Reading a nanobody's interface with TusB, swap by swap

The surface this nanobody covered was built around a helix rich in aromatic and aliphatic side chains, with polar and acidic groups along its edge and a histidine-bearing loop nearby. It belonged to the sulfurtransferase complex subunit TusB from a Candidatus Bathyarchaeota archaeon. Every structure here, and every gain, loss or tie, came from computation rather than measurement.

Target sequence: MLIILSKSPFVGDYASIFDMALRAVQKGEKVGVLHIHDSCTALTSDEYSKKLVDAGLNVYALKADCEARGLLKKIKKEVKIVDYQDWVKLVMDEYDRIVSWT

Starting nanobody: QVQLVETGGGLVQPGGSLKLSCAASGSSFRILAMGWYRQAPGKQRELVATMDDDGNIKSEDSVKGRFTISRDNAKNTVYLQMNSLKPEDTAVYYCNALIYSGNYGLYWGQGTQVTVSS

Predicted structure:
């Protein structure tokens, strides 16, 4: 399952997203979270980024949205920075289902 | 909303060539990435080649040196020049694009059949 997160998890229903992700991981499903738009800002938090990685999630951020917000140097090393072509490949090749969370 | 239309598929002999086209149409959009995927009968869909808005190319190893992706930005069109075609290249070829038109959207064409057979 690839979750595409647009809004900052600090202003949205993050608990529901995280519970869904954990349930999928517990069933043995590969789970990733792609951060786009303002959600990229949460990835400057060690606490947030570590929580996702420790839960067994693959953590991604869209390069273009991080650059537009001046975040690239602030994003934690556990986060995989992806370009537009990487995004298409994640959807097409690496995950069975896609969930957009706005 | 954006539509993608593939053309140029057909039947060709081994060693032959085809050129696929994919035209994007709609109002007020920017193409962020375009490319080609293929699906053979009973197989999973696989990447063939992609190009982003800076001209960076990614291709599957099995097609490198034989297939060339290119684009015409004025026409919002991506091309796949396929040379030295082999029977294992037989598949439905799908154009896809990541497009911005107020938000991000991933779009697909209906596909075009390529058959390589003697």

Numbering runs sequentially along each chain, with no antibody scheme. At the start, the binder's CDR1 rested against target Tyr84, CDR2 gathered around target Gln85, and CDR3 and the framework covered target Trp87, Val88, Val91 and Met92. A script chose the swaps, all in the binder, and each round was built on the running best and compared with it.

Round 1 was D53T+Y104G. Asp53 in CDR2 only grazed target Tyr84, while Tyr104 in CDR3 lay against target Ile36, His37, Leu62, Asp65 and Trp87 and hydrogen-bonded to Asp65. The pair was predicted to weaken binding and was dropped. The nanobody sat differently, with Thr53 making no lasting contact and Gly104 just skimming the surface. Losing a large, well-surrounded ring seemed the likelier cause, though the swaps were not separated.

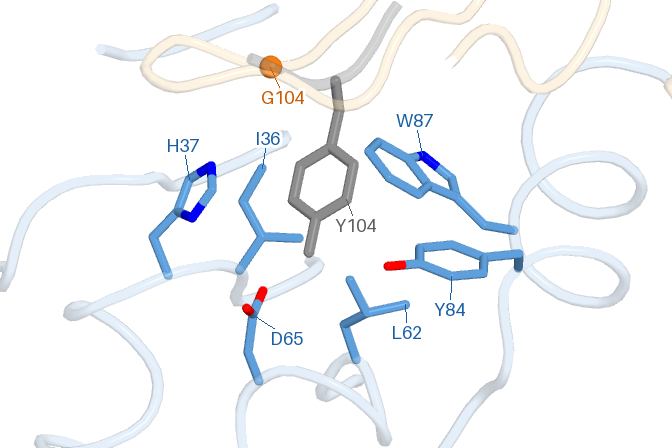
Y104G beside target Ile36, His37, Leu62, Asp65, Tyr84 and Trp87, with the old side chain gray, the new one orange and target residues blue. In every panel, a dashed line is a polar contact in that particular model; only those that persist from model to model count as bonds in the text.

Round 2 tried L32E, at a CDR1 leucine that leaned on target Tyr84. This variant was expected to be a much weaker binder and was discarded. It could not be placed reliably on the target, so there were no new contacts to read. Possibly, in this setting, the carboxylate gave up a hydrophobic contact without finding a polar partner.

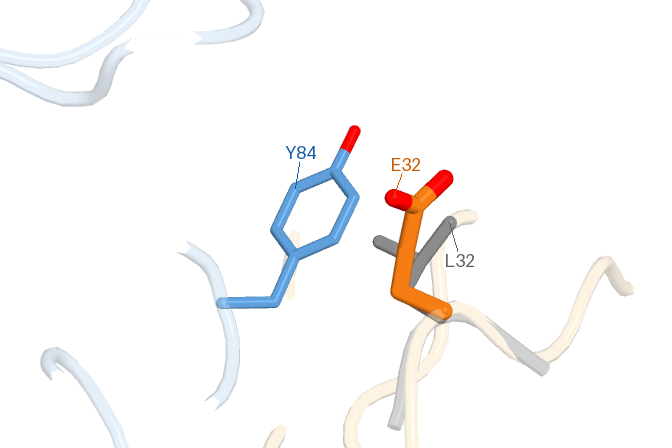
L32E near target Tyr84, with the variant overlaid on the earlier design's pose.

Round 3 made L106V in CDR3, where the leucine touched target Val88 and Val91. Predicted binding was essentially unchanged, and the starting design stayed. Val106 met target Trp87 and Val91, and binder Asn96 picked up target Met92. The patch apparently accepted either aliphatic side chain.

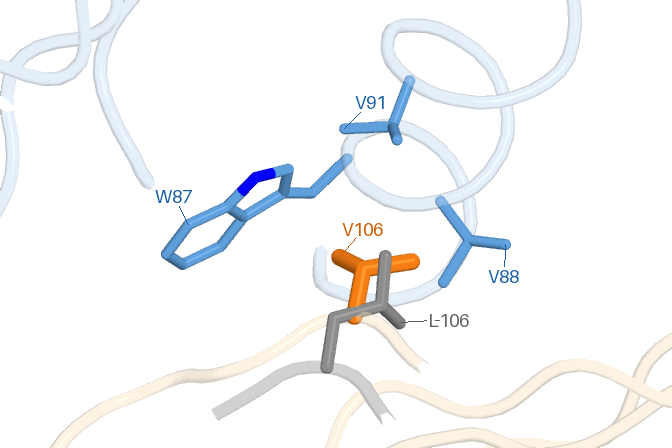
L106V with target Trp87, Val88 and Val91.

Round 4 combined I57L+L98D. Ile57 in CDR2 brushed target Gln85, and the binder's Leu98 in CDR3 sat against target Tyr84 and Trp87. The combination was computed to be strongly unfavorable and was set aside. No dependable binding arrangement emerged. Putting a charge against aromatic rings was the more suspect change, since burying a carboxylate is costly, but I57L could not be cleared.

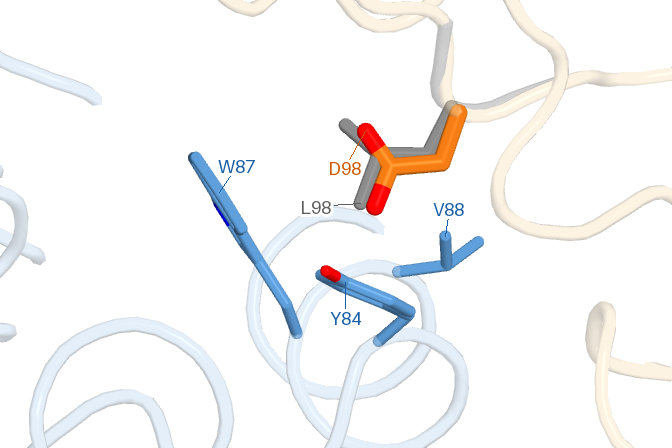
L98D near target Tyr84, Trp87 and Val88, with the variant overlaid on the earlier design's pose.

Round 5 was A33L, at a CDR1 alanine whose methyl group touched target Tyr84. The swap was predicted to strengthen binding and became part of the running best. Leu33 kept Tyr84 and reached target Gln85 and Val88 as well, although binder Thr50 and Asp52 lost their contacts with Gln85. Filling more space along the helix probably outweighed those losses.

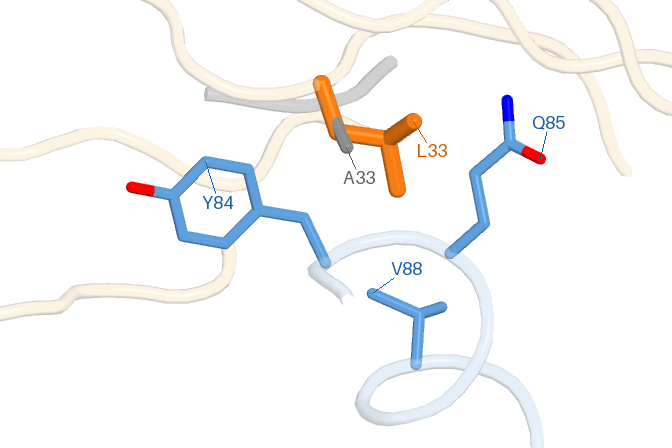
A33L with target Tyr84, Gln85 and Val88.

Round 6 paired D53R+L106V. Asp53 still only grazed target Tyr84, and Leu106 now had just a light touch on target Val88 and Val91. This design was predicted to bind better, so both swaps were carried forward. Arg53 lay against Tyr84, and Val106 settled onto both valines. Binder Leu32 gained target Trp87, while binder Lys58 lost a salt bridge to target Asp86. The earlier tie for L106V pointed toward the arginine's longer reach, but that tie came from a different background, leaving the credit uncertain.

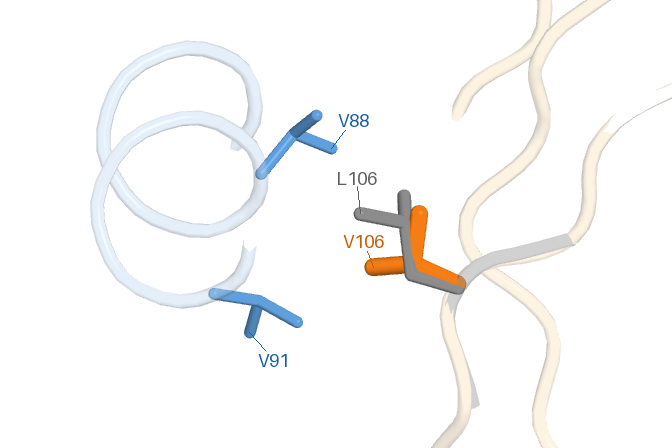
L106V with target Val88 and Val91, with the old binder overlaid on the new pose.

Round 7 brought L32E+D54Y. Leu32 now touched target Tyr84 and Trp87, and Asp54 in CDR2 was in faint contact with target Ala64 and Tyr84. The result was expected to be a stronger binder and took over as the running best. Tyr54 spread across target Ala64, Asp65 and Ala68 on another helix, hydrogen-bonding to Asp65 and Arg69. Glu32 hydrogen-bonded to target His37 and Tyr84 while staying against Trp87.

The same glutamate had been predicted to do serious harm in round 2. Its altered surroundings may have supplied the partners it needed, or the tyrosine may have paid for it. This pair could not distinguish those explanations.

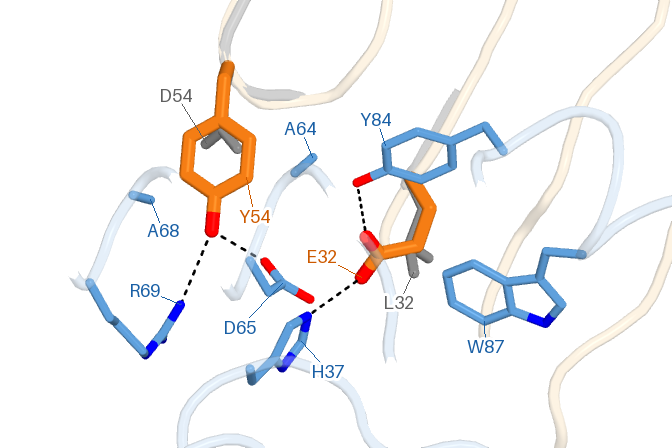
L32E+D54Y with target His37, Ala64, Asp65, Ala68, Arg69, Tyr84 and Trp87, with the old binder overlaid on the new pose.

Round 8 tested T50I+V106L. Thr50 in CDR2 was again hydrogen-bonded to target Gln85, and Val106 covered target Val88, Val91 and Met92. The computed effect was about neutral, and neither swap was kept. The nanobody adopted another pose, with Ile50 on target Val91 and Leu106 on target Trp87. New hydrophobic contacts may have offset the old ones, though the rearrangement made either position hard to judge.

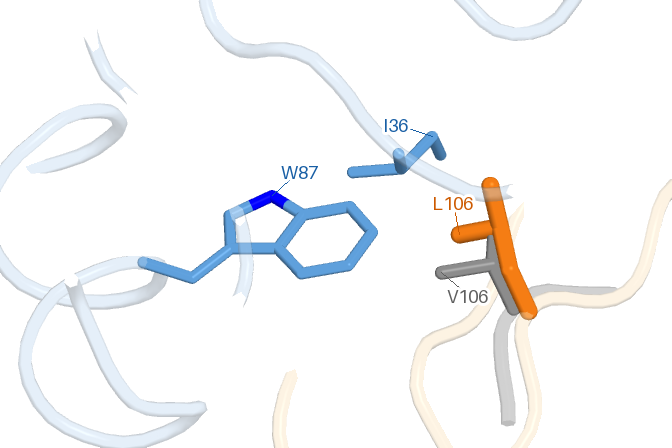
V106L with target Ile36 and Trp87, with the old binder overlaid on the new pose.

Round 9 was Y54I, replacing the ring that covered target Ala64, Asp65 and Ala68 and hydrogen-bonded to Asp65 and Arg69. The variant was predicted to bind worse, so tyrosine stayed. Ile54 held no stable contact with the target. This single swap supported a real role for Tyr54, suggesting that hydrophobicity was not enough without the ring's reach and polar tip.

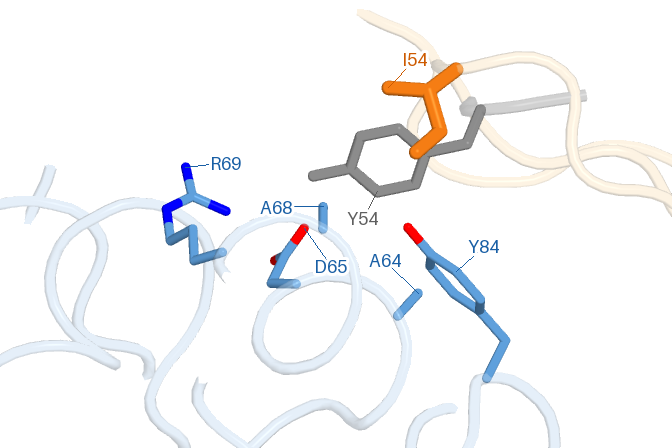
Y54I with target Ala64, Asp65, Ala68, Arg69 and Tyr84.

Round 10 made K58E+Y100K. Lys58 in CDR2 formed a salt bridge with target Asp83 and both touched and hydrogen-bonded to target Gln85. The binder's Tyr100 in CDR3 rested on target Thr102. Together the swaps were predicted to weaken binding sharply, and they went no further. Glu58 put a negative charge close to Asp83, and Lys100 scarcely reached Thr102. Turning attraction into repulsion was a plausible cause, with the lost ring perhaps adding to it.

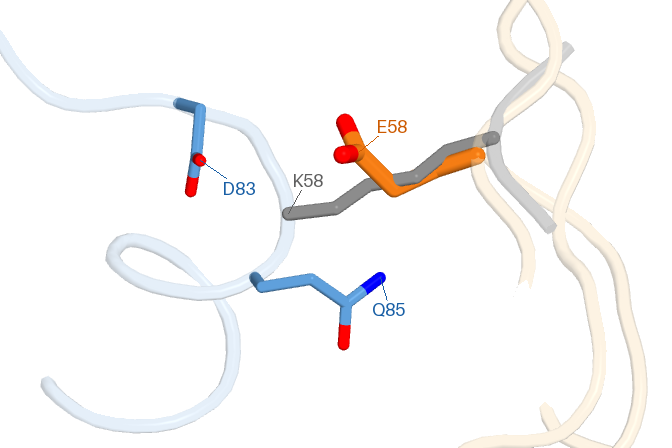
K58E with target Asp83 and Gln85.

Round 11 tried R53K, at an arginine that by now lay against target His37. The swap was computed to be unfavorable, and arginine was retained. Yet Lys53 hydrogen-bonded to target His37 and Tyr84 and formed a salt bridge with target Asp65, so the contacts did not explain the result. Arginine's flat guanidinium group may have suited the histidine ring better, but that was only a guess.

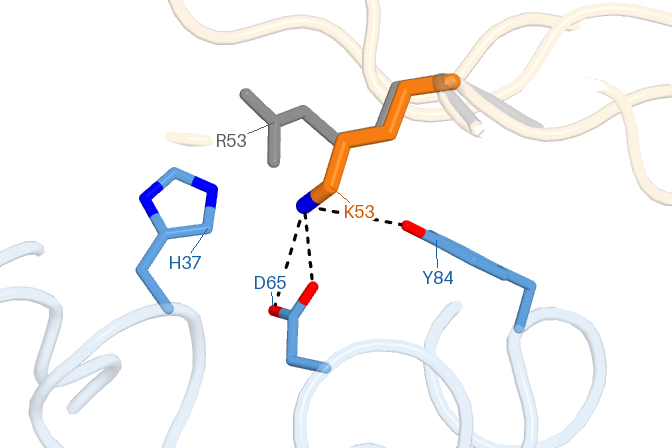
R53K with target His37, Asp65 and Tyr84.

Round 12 was L33Y+R53Y. Leu33 touched target Tyr84, and Arg53 touched target His37. The double tyrosine variant was expected to be a weaker binder and was not adopted. Tyr33 still met Tyr84, but Tyr53 left His37 and only skimmed Tyr84. Binder Glu32 lost its hydrogen bond to Tyr84, and binder Thr50 lost its bond to target Gln85. The rings may have disturbed their neighbors without adding useful contact, though either could have been responsible.

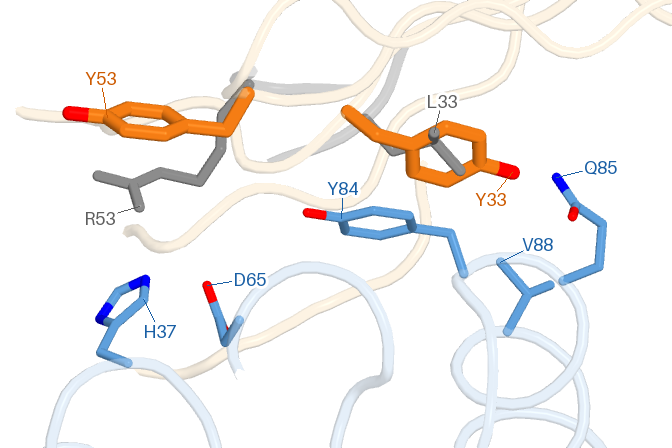
L33Y+R53Y with target His37, Asp65, Tyr84, Gln85 and Val88.

Round 13 combined E32R+Y104Q. Glu32 hydrogen-bonded to target His37 and Tyr84 and touched Trp87. Tyr104 now nestled among target Ile4, Ile36, Trp87 and Ser100, with a backbone hydrogen bond to Ser100. The design was predicted to bind far worse and was left behind. The pose shifted, Arg32 kept only Tyr84, and Gln104 made glancing contacts. Binder Tyr54 also lost its bond to target Asp65. As in round 1, the pocket seemed to need the ring at 104, but a second swap again shared the blame.

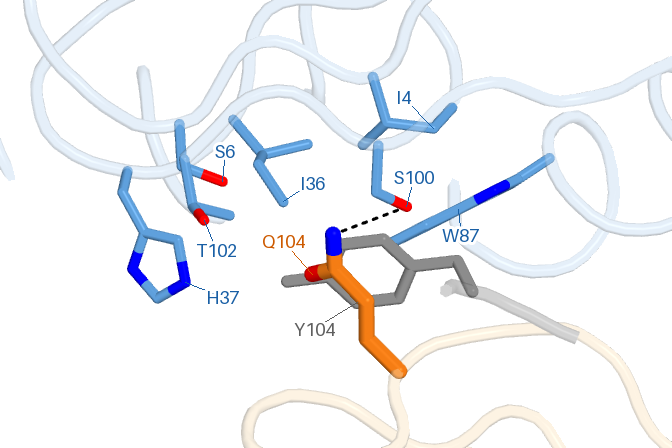
Y104Q with target Ile4, Ser6, Ile36, His37, Trp87, Ser100 and Thr102.

Round 14 paired T50D+Y54M. Thr50 hydrogen-bonded to target Gln85, and Tyr54 spanned target Ala64, Asp65, Ala68 and Arg69. These swaps were predicted to weaken binding, leaving the running best in place. Asp50 preserved the Gln85 bond, but Met54 touched only Ala64, and binder Glu32 ended up near the like-charged target Asp65. In light of Y54I, losing the tyrosine was the likelier problem, although Asp50 was not tested alone.

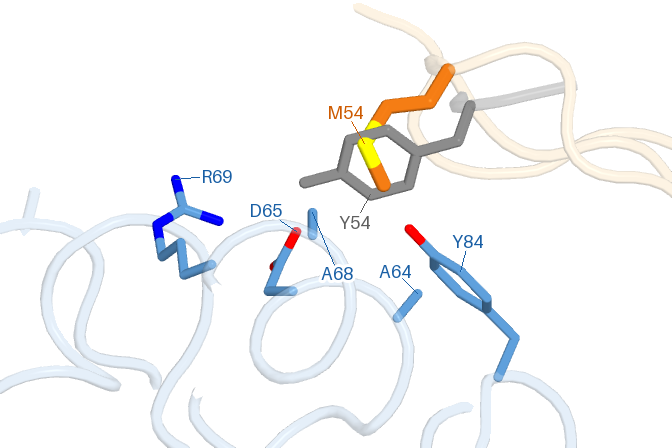
Y54M with target Ala64, Asp65, Ala68, Arg69 and Tyr84.

Round 15 was R53L, again at the arginine beside target His37. Leucine was computed to be unfavorable and was not kept. It hardly reached His37, and the hydrogen bonds from binder Glu32 to target Tyr84 and binder Thr50 to target Gln85 disappeared. Taken with the lysine result, this suggested that neither a hydrophobic chain nor a positive charge could by itself stand in for arginine.

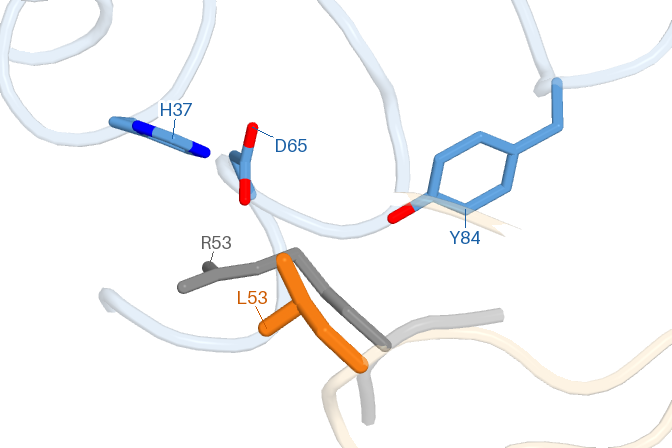
R53L with target His37, Asp65 and Tyr84.

Round 16 made L33V+D52E, in CDR1 and CDR2, where both old residues lay against target Tyr84. The variant was predicted to bind worse and was dropped. Both new side chains still touched Tyr84, but binder Glu32 lost its hydrogen bonds to target His37 and Tyr84, and binder Tyr54 lost target Ala64. Shortening one side chain and lengthening the other probably unsettled the local fit, with no way to divide the effect.

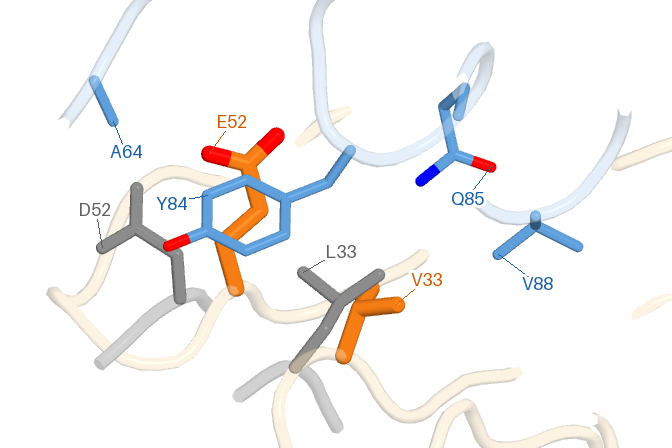
L33V+D52E with target Ala64, Tyr84, Gln85 and Val88.

The best design overall came from round 7 and carried L32E+A33L+D53R+D54Y+L106V. It had a confidently modelled interface and was predicted to bind far better than the starting nanobody.

Final nanobody: QVQLVETGGGLVQPGGSLKLSCAASGSSFRIELMGWYRQAPGKQRELVATMDRYGNIKSEDSVKGRFTISRDNAKNTVYLQMNSLKPEDTAVYYCNALIYSGNYGVYWGQGTQVTVSS

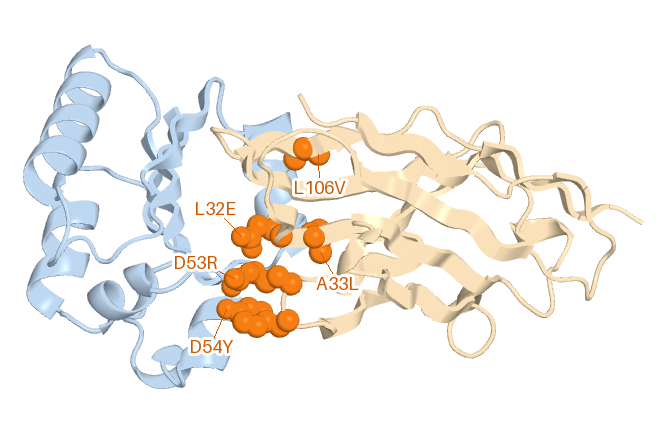
The whole final complex, with the target pale blue, the binder pale orange and the side chains that differ from the start as orange spheres.

What the predictions favored on this target was close hydrophobic cover of the helix running from Tyr84 to Met92. That meant leucine at binder position 33, leucine at 98 against target Tyr84 and Trp87, and valine or leucine at 106, with framework Trp108 over target Met92. Tyrosine was favored at binder position 54, where it joined ring contact to hydrogen bonds with target Asp65 and Arg69, and at 104, in the pocket by target Ile36 and Trp87. The case for 98 and 104 rested on paired swaps.

Around that core, the predictions favored arginine at binder position 53 beside target His37 and lysine at 58 facing target Asp83. Glutamate at 32 appeared in the best design, bonded to target His37 and Tyr84, but was a predicted liability in the starting one. The changes to avoid, on these computations, were acids at binder positions 58 or 98, giving up the rings at 54 or 104, and assuming that a similar side chain, such as lysine for Arg53, would do the same job.